Substitutions in a nanobody against a viral Rpb5-like protein

The target was an RNA polymerase subunit H/Rpb5 C-terminal domain-containing protein from a viral metagenome.

Target sequence: MNNQKQTSFTVSKIYKSRKNLLTILEKRGFDISDYNNFGINEIQAMYVNKQLDMLLSKKNGKKIYVKYHVTHKNGSSTFPKLRDSHINDYIDDLYNLEEILNKEDELLIIVKDQNINKTLEEYMEFIFIKDNHYINILKIKELLFNILEHCMVPEHKILTEKEKEKIYEKYKIMQDSELPEISRFDPIAKVLGVRPGELCEITRSSKTSITSKYYRLCS

Starting nanobody, numbered sequentially along the chain: EVQLVESGGGLVKPGGSLRLSCAASGFAVSAYTMAWFRQAPGKEREFVSAIRPDGKTYYVDSVKGRFTISRDNAKNSLYLQMNSLRAEDTAVYYCAAVGSRYSGSGSFDYWGQGTLVTVSS

Predicted structure:
């Protein structure tokens, strides 16, 4: 496959995945106005010039930096895999050197085609505990559709700390271990940016139109 | 009121062992991420070890294989077993809790007073 055909195929997937990502981020409360009006030709130019990264903010000032780790070697079907050393470099740039992000913000790394192994997940857990750096990794394939709009996926709401306290009082919950958990690496949790310790309220409707609420604690 | 009280510090020769304890009150140690930090004279406080509510443990590289973090839910206590102690382990050791503040915080909210560990010949 020549470079032009390979680039066109990659750009098409980035374009679709980026549109879906922007829809998801808007639902999370981020202002997408700087990024939502680009067509496929603009995305192609951004890909070639390595200008795909995005920085978005909520009204409350919380930010997300979307880092595109989508490197492709000429004439090869392989590309550099994301490693803990790359994450450390991105953290140093974004949190320490440029000070674009702080501990309340999110770094989202987009990778082209990589299965995230246990070692990398353990590194992400470690840096969250040690330094409060919240990192997510999503594949382009995971963003080719909007998982939140799937009919089998119930609505998930991330509760505020005050809302969580009220739920704990209402149900006489004395400690976190009394709740079922959702992993921060769960596909829904990753897309919603659920941090360890946040409580998810899950709203489900039955065939009899009875609405019920369930609660899961992010681990 | 949340309180963390460390004990078990003292003077020990290089190669020796100590077990630090942290008694918690006002919350269950199993409900929050618990950690040990240390601060050597003239240095910044540094992370040593943590244990999550699900039991996963984490260690800084300089203590891996020598230190073991654990908890006893019945006694509501956190422990740090320190083996093969070295002079560079000399520090005030602090117990800390991170768990009640996951939403947007990520900081350790509760700290003990510290217990001194001195490793000297």
């Amino acid at each position: 496959m020549n470079n032009q055909k390979q680039t066109s195929f990659t750009v098409s997937k980035i374009y679709k995945s980026r549109k879906n990502l922007l829809t998801i981020l808007e639902k999370r409360g981020f202002d997408i106005s700087d990024y939502n009006n680009f067509g496929i030709n603009e995305i192609q130019a951004m890909y070639v010039n390595k200008q795909l990264d995005m920085l978005l903010s909520k009204k409350n000032g919380k930010k997300i930096y979307v880092k595109y780790h989508v490197t492709h070697k000429n004439g090869s079907s392989t590309f550099p895999k994301l490693r803990d050393s790359h994450i450390n470099d991105y953290i140093d740039d974004l949190y320490n050197l440029e000070e674009i992000l702080n501990k309340e913000d999110e770094l989202l790394i987009i990778v082209k085609d990589q299965n995230i192994n246990k070692t990398l997940e353990e590194y992400m857990e470690f840096i969250f505990i040690k330094d409060n750096h919240y990192i997510n990794i999503l594949k382009i394939k995971e963003l080719l559709f909007n998982i939140l709009e799937h009919c089998m996926v119930p609505e998930h709401k991330i509760l505020t700390e005050k809302e969580k306290e009220k739920i704990y009082e209402k149900y006489k919950i004395m400690q976190d271990s009394e709740l079922p958990e959702i992993s921060r690496f769960d596909p829904i949790a990753k897309v919603l940016g659920v941090r360890p310790g946040e409580l998810c309220e899950i709203t489900r409707s039955s065939k009899t139109s009875i609405t019920s609420k369930y609660y899961r604690l992010c681990s | 009121e949340v309180q963390l009280v460390e004990s078990g510090g003292g003077l020990v020769k290089p190669g020796g062992s100590l077990r630090l304890s942290c008694a918690a009150s006002g919350f269950a140690v199993s409900a929050y991420t618990m950690a040990w930090f240390r601060q050597a004279p003239g240095k910044e406080r540094e992370f040593v070890s943590a244990i999550r509510p699900d039991g996963k443990t984490y260690y800084v590289d300089s203590v891996k294989g020598r230190f073991t973090i654990s908890r006893d839910n019945a006694k509501n206590s956190l422990y740090l077993q320190m083996n093969s102690l070295r002079a560079e382990d000399t520090a005030v050791y602090y117990c800390a809790a991170v768990g009640s503040r996951y939403s947007g915080s990520g900081s350790f909210d509760y700290w003990g007073q510290g217990t001194l560990v001195t490793v000297s010949s």

All structures and binding effects described here were predicted by computation, and none was measured in a laboratory.

The phenylalanine 108 to tyrosine mutant, in the binder's CDR3, showed better predicted binding than the start. Phe108 had only grazed target Ile129, whereas tyrosine, with its added hydroxyl, hydrogen-bonded to that residue's backbone. The substitution was kept, although binder Arg52 and Tyr58 lost their polar links to target Glu125.

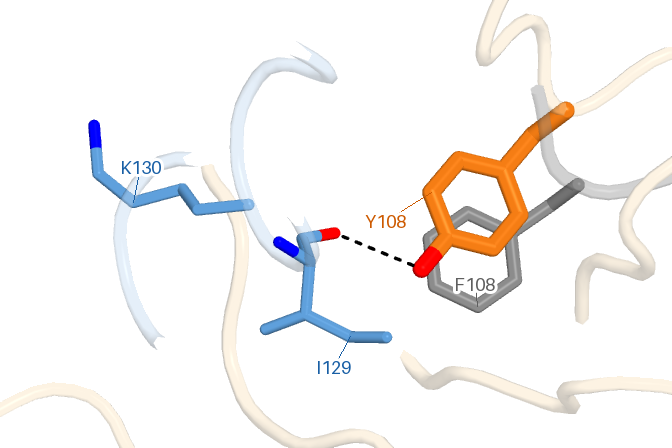
Phenylalanine 108 (gray) to tyrosine (orange), with target Ile129 and Lys130 (blue). Dashes in these pictures mark polar contacts in a single prediction; a bond that most other predictions lack is treated as absent in the text.

With alanine 50 to lysine in CDR2, the binder was predicted to fall far short of the best design so far. Ala50 had sat just within reach of target Ile129, and the mutant could not be placed reliably. A long, charged side chain probably lacked room there.

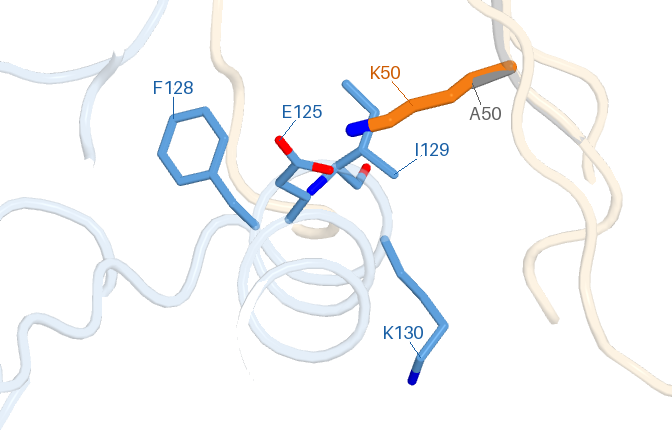
Alanine 50 to lysine, overlaid on the earlier pose, with target Glu125, Phe128, Ile129 and Lys130.

Predicted binding by the threonine 33 to valine mutant, in CDR1, surpassed that of the best design so far. Both side chains rested against target Ile129. Valine replaces a hydroxyl with a methyl at nearly the same size, which likely suited this hydrophobic neighbor. Val33 was carried forward.

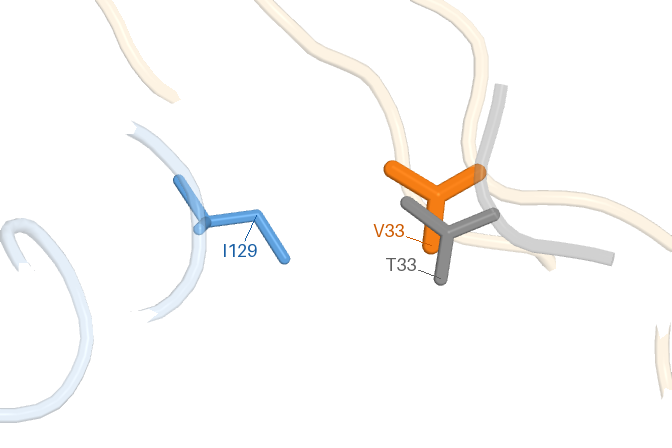
Threonine 33 to valine, with target Ile129.

The tyrosine 108 to glutamine mutant showed poorer predicted binding. The hydrogen bond to the target's Ile129 backbone disappeared, and in a shifted pose Gln108 only brushed target Glu161. Binder Arg52 traded its packing against target Ile129 for a salt bridge with Glu125, while binder Lys56 moved from target Glu125 to Glu122. A flexible amide apparently could not stand in for tyrosine.

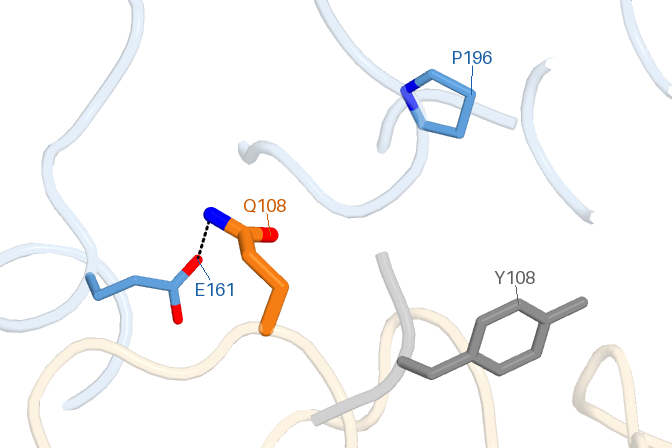
Tyrosine 108 to glutamine, with the old binder overlaid on the new pose beside target Glu161 and Pro196.

Serine 103 to valine was assessed in CDR3, and the modelled binder underperformed the best design so far. Ser103 had lightly touched target Glu161 and Gly197. Val103 packed against Glu161 and made a backbone hydrogen bond to it, and binder Phe47 gained contact with target Ile129. These gains did not explain the decline.

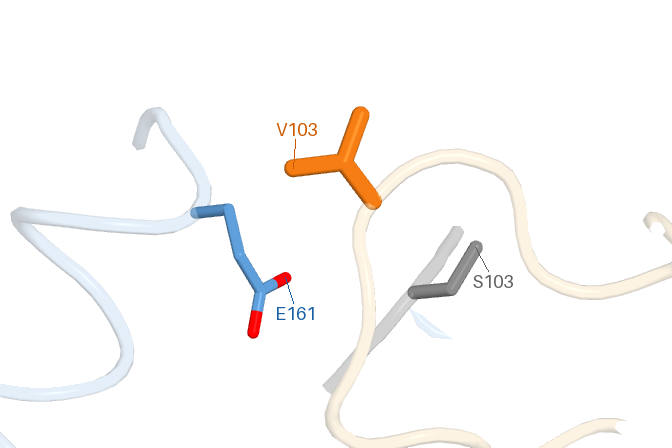
Serine 103 to valine, with target Glu161.

Computed binding by the lysine 56 to arginine mutant, in CDR2, trailed far behind that of the best design so far. Both residues formed a salt bridge with target Glu125, and binder Phe47 again reached target Ile129. The contacts left the loss unexplained, but conserving the charge was not enough.

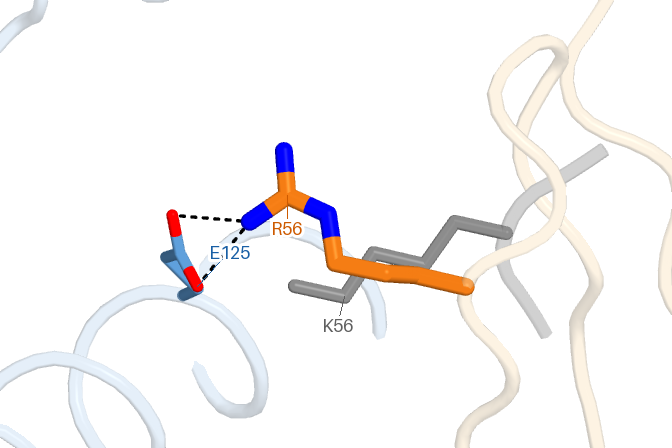
Lysine 56 to arginine, with target Glu125.

The glycine 104 to alanine mutant, in CDR3, showed weaker predicted binding. Gly104 had skimmed target Phe128 and the stretch from Arg195 to Glu198. Alanine lost the light contacts with Gly197 and Glu198, although binder Phe47 and Arg101 gained packing against target Ile129 and Asp176, respectively. Even a methyl group may have disturbed how the loop lay.

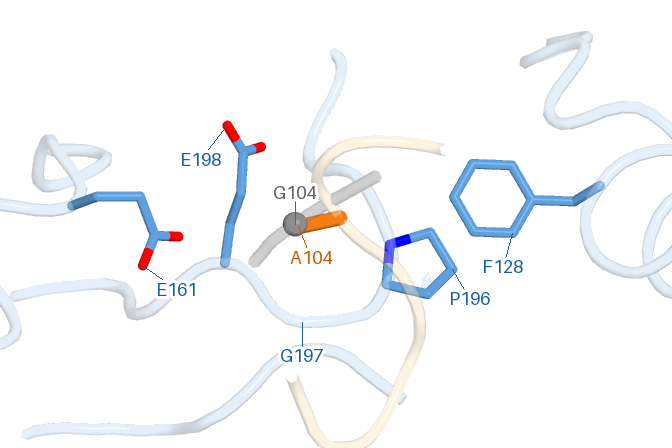
Glycine 104 to alanine, with target Phe128, Glu161 and Pro196 through Glu198.

With tyrosine 108 to phenylalanine, the binder was predicted to perform far worse than the best design so far. Removing the hydroxyl reduced the hydrogen bond with target Ile129 to a faint contact. The pose shifted and binder Val33 came off Ile129, while binder Phe47 met it and binder Tyr102 met target Pro196. The hydroxyl therefore seemed to help hold the binder in position.

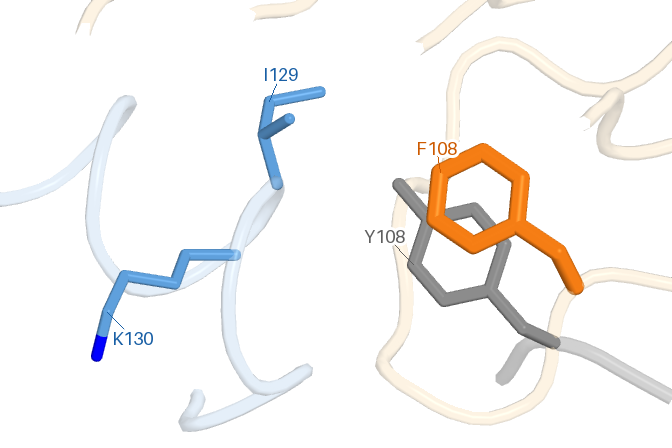
Tyrosine 108 to phenylalanine, with target Ile129 and Lys130.

Predicted binding by the glycine 106 to methionine mutant, in CDR3, far surpassed that of the best design so far. Methionine kept glycine's backbone hydrogen bond to target Asn132 and added packing against Phe128, Ile129 and Asn132, plausibly burying more of the hydrophobic helix face. Binder Tyr102 also gained packing against target Glu165, and binder Ser105 a hydrogen bond to Asn132. Met106 was kept, even though binder Asp54 now lay near the like charge of target Glu181.

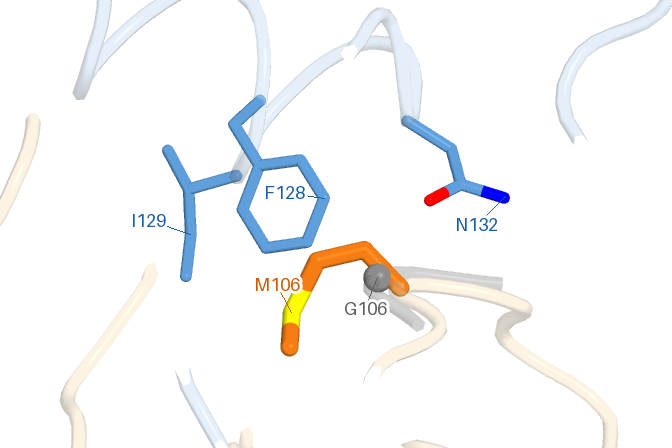
Glycine 106 to methionine, with target Phe128, Ile129 and Asn132.

The arginine 52 to methionine mutant, in CDR2, showed much poorer predicted binding. Either residue packed against target Ile129, but binder Val33 lost its own contact there, and binder Ser100 lost a hydrogen bond to target Glu161. New contacts from binder Phe47 and Tyr102 did not compensate, nor did relief of the repulsion at binder Asp54. Arginine may have helped to position its neighbors.

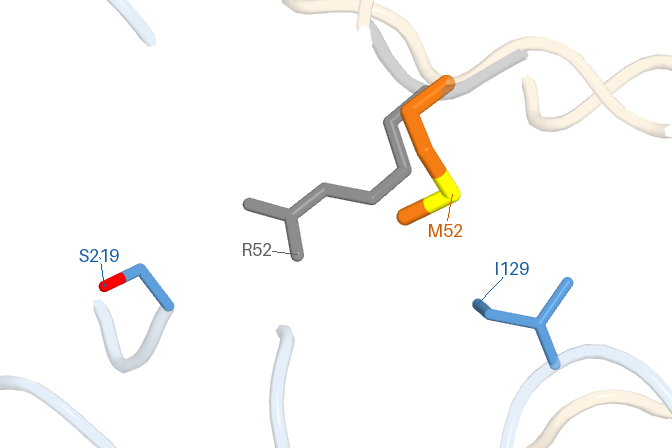
Arginine 52 to methionine, with target Ile129 and Ser219.

Alanine 50 to tryptophan was assessed, and the modelled binder greatly underperformed the best design so far. Alanine had made only light contact with target Ile129, and tryptophan, like lysine, gave no dependable placement on the target. With a charged and an aromatic replacement faring alike, size was the likely problem.

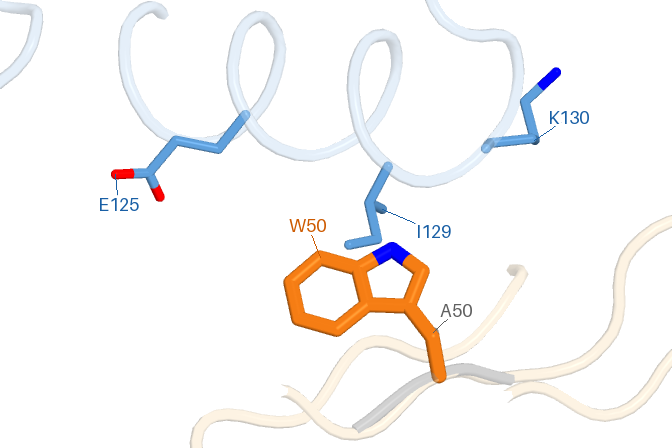
Alanine 50 to tryptophan, overlaid on the earlier pose, with target Glu125, Ile129 and Lys130.

Computed binding by the glycine 104 to serine mutant trailed that of the best design so far. Serine pressed more closely than glycine against target Gly197 and Glu198, but binder Arg101 lost its backbone hydrogen bond to target Lys164 and its packing against Tyr168. The local gain seemed to come at a cost elsewhere in the loop.

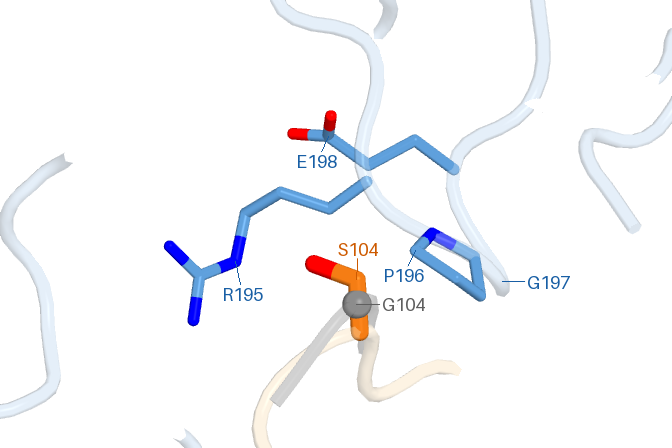
Glycine 104 to serine, with target Arg195 through Glu198.

The serine 107 to threonine mutant, in CDR3, showed essentially unchanged predicted binding. Both residues merely brushed target Asn132, so the extra methyl apparently had little to act on. Ser107 was retained.

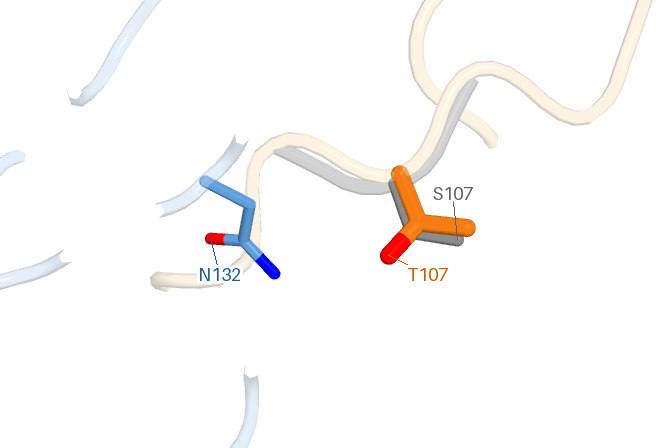
Serine 107 to threonine, with target Asn132.

With valine 33 to isoleucine, the binder was predicted to fall well below the best design so far. Isoleucine still packed against target Ile129, while binder Arg101 lost contact with target Tyr168. The large drop suggested a snug site where one more carbon could unsettle other contacts.

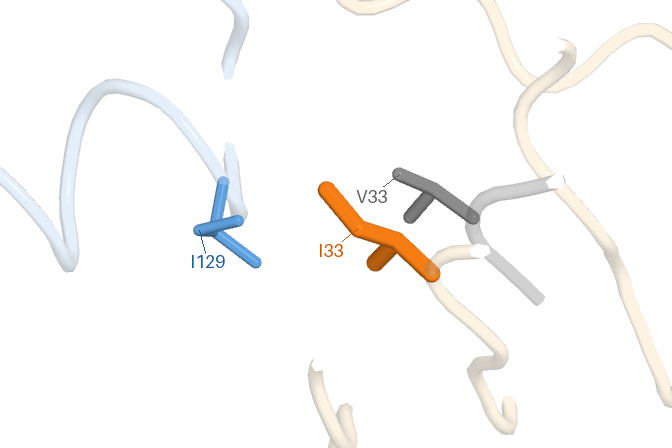
Valine 33 to isoleucine, with target Ile129.

Predicted binding by the serine 100 to lysine mutant, in CDR3, lagged behind that of the best design so far. Serine had hydrogen-bonded to target Glu161, whereas lysine found no lasting partner despite its complementary charge. Binder Arg101 also lost its hydrogen bonds to target Lys164 and Met174.

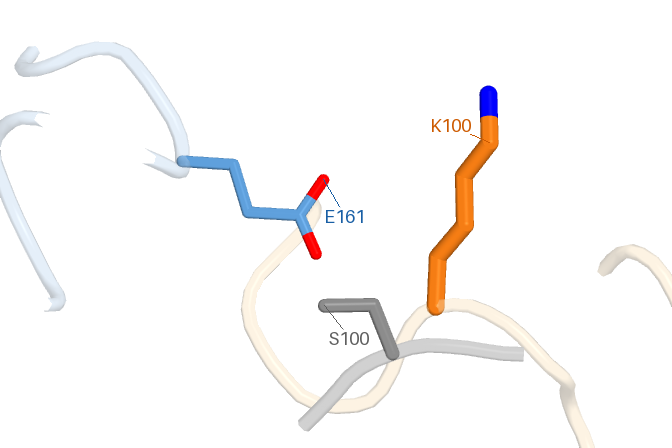
Serine 100 to lysine, with target Glu161.

The glycine 104 to valine mutant showed poorer predicted binding. In place of glycine's light contacts, valine packed against target Glu161 and Glu198 and made a backbone hydrogen bond to Glu161. However, binder Arg101 let go of target Lys164 and Tyr168, and binder Ser105 lost its bond to target Asn132. All three replacements thus pointed to a need for glycine's small size or backbone freedom.

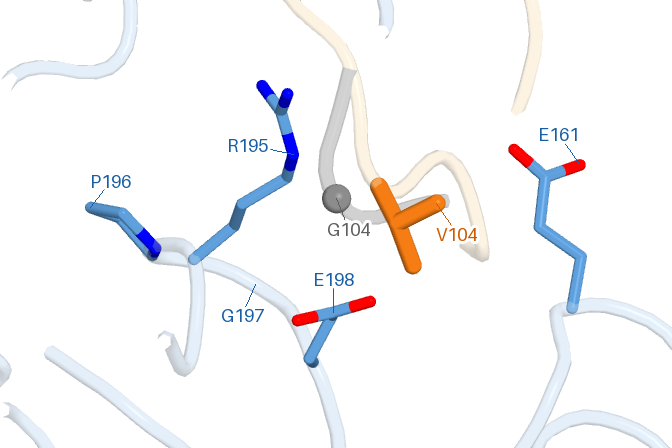
Glycine 104 to valine, with target Glu161 and Arg195 through Glu198.

Tyrosine 58 to asparagine was assessed in CDR2, and the modelled binder performed far worse than the best design so far. The tyrosine had lain across target Glu125, Phe126 and Ile129, and without it the binding position became uncertain. A short, polar side chain probably could not cover that surface.

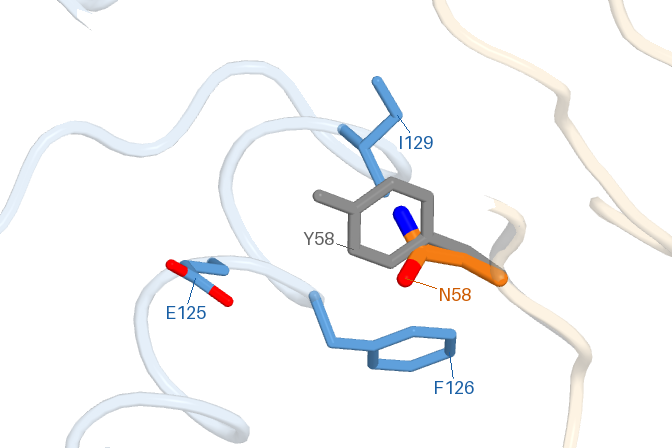
Tyrosine 58 to asparagine, overlaid on the earlier pose, with target Glu125, Phe126 and Ile129.

The best design overall combined threonine 33 to valine, glycine 106 to methionine and phenylalanine 108 to tyrosine. It was predicted to bind far better than the start, with a confidently modelled interface.

Final sequence: EVQLVESGGGLVKPGGSLRLSCAASGFAVSAYVMAWFRQAPGKEREFVSAIRPDGKTYYVDSVKGRFTISRDNAKNSLYLQMNSLRAEDTAVYYCAAVGSRYSGSMSYDYWGQGTLVTVSS

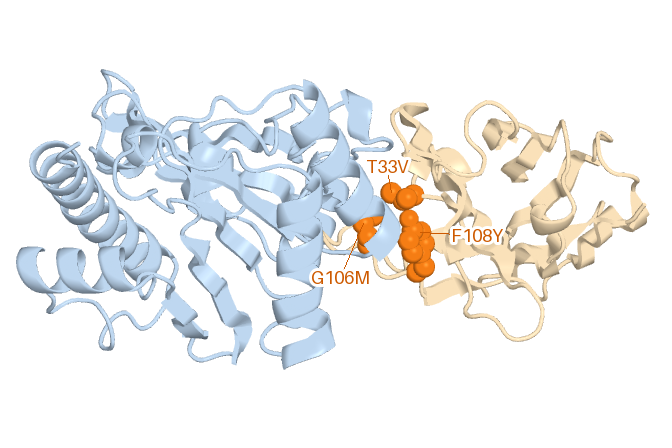
The final complex, with the target pale blue, the binder pale orange and side chains that differ from the start as orange spheres.

The predictions favored a binder that surrounded target Ile129 and covered its helix. That meant a compact hydrophobic valine at binder position 33, arginine at 52, an aromatic tyrosine at 58, methionine at 106 reaching target Phe128, and tyrosine at 108 bonding to the target backbone. Framework Phe47 extended the patch over target Phe126 and Lys130.

The favored CDR3 also held the target's surface around Glu161 and Tyr168. Short polar serines at binder positions 100 and 105 bonded to target Glu161 and Asn132, respectively. Binder Arg101 engaged target Lys164, Tyr168, Met174 and Asp176, and binder Tyr102 lay along the target helix from Glu161 to Tyr168.

The predictions argued against bulky residues at binder position 50, enlarging Val33, adding a side chain at 104, or giving up the ring at 58 or the hydroxyl at 108. They also preferred serine to lysine at 100, serine to valine at 103, and lysine to arginine at 56, although Lys56 was not among the final design's main contacts. Neither a matching charge nor extra local contact was sufficient for better predicted binding.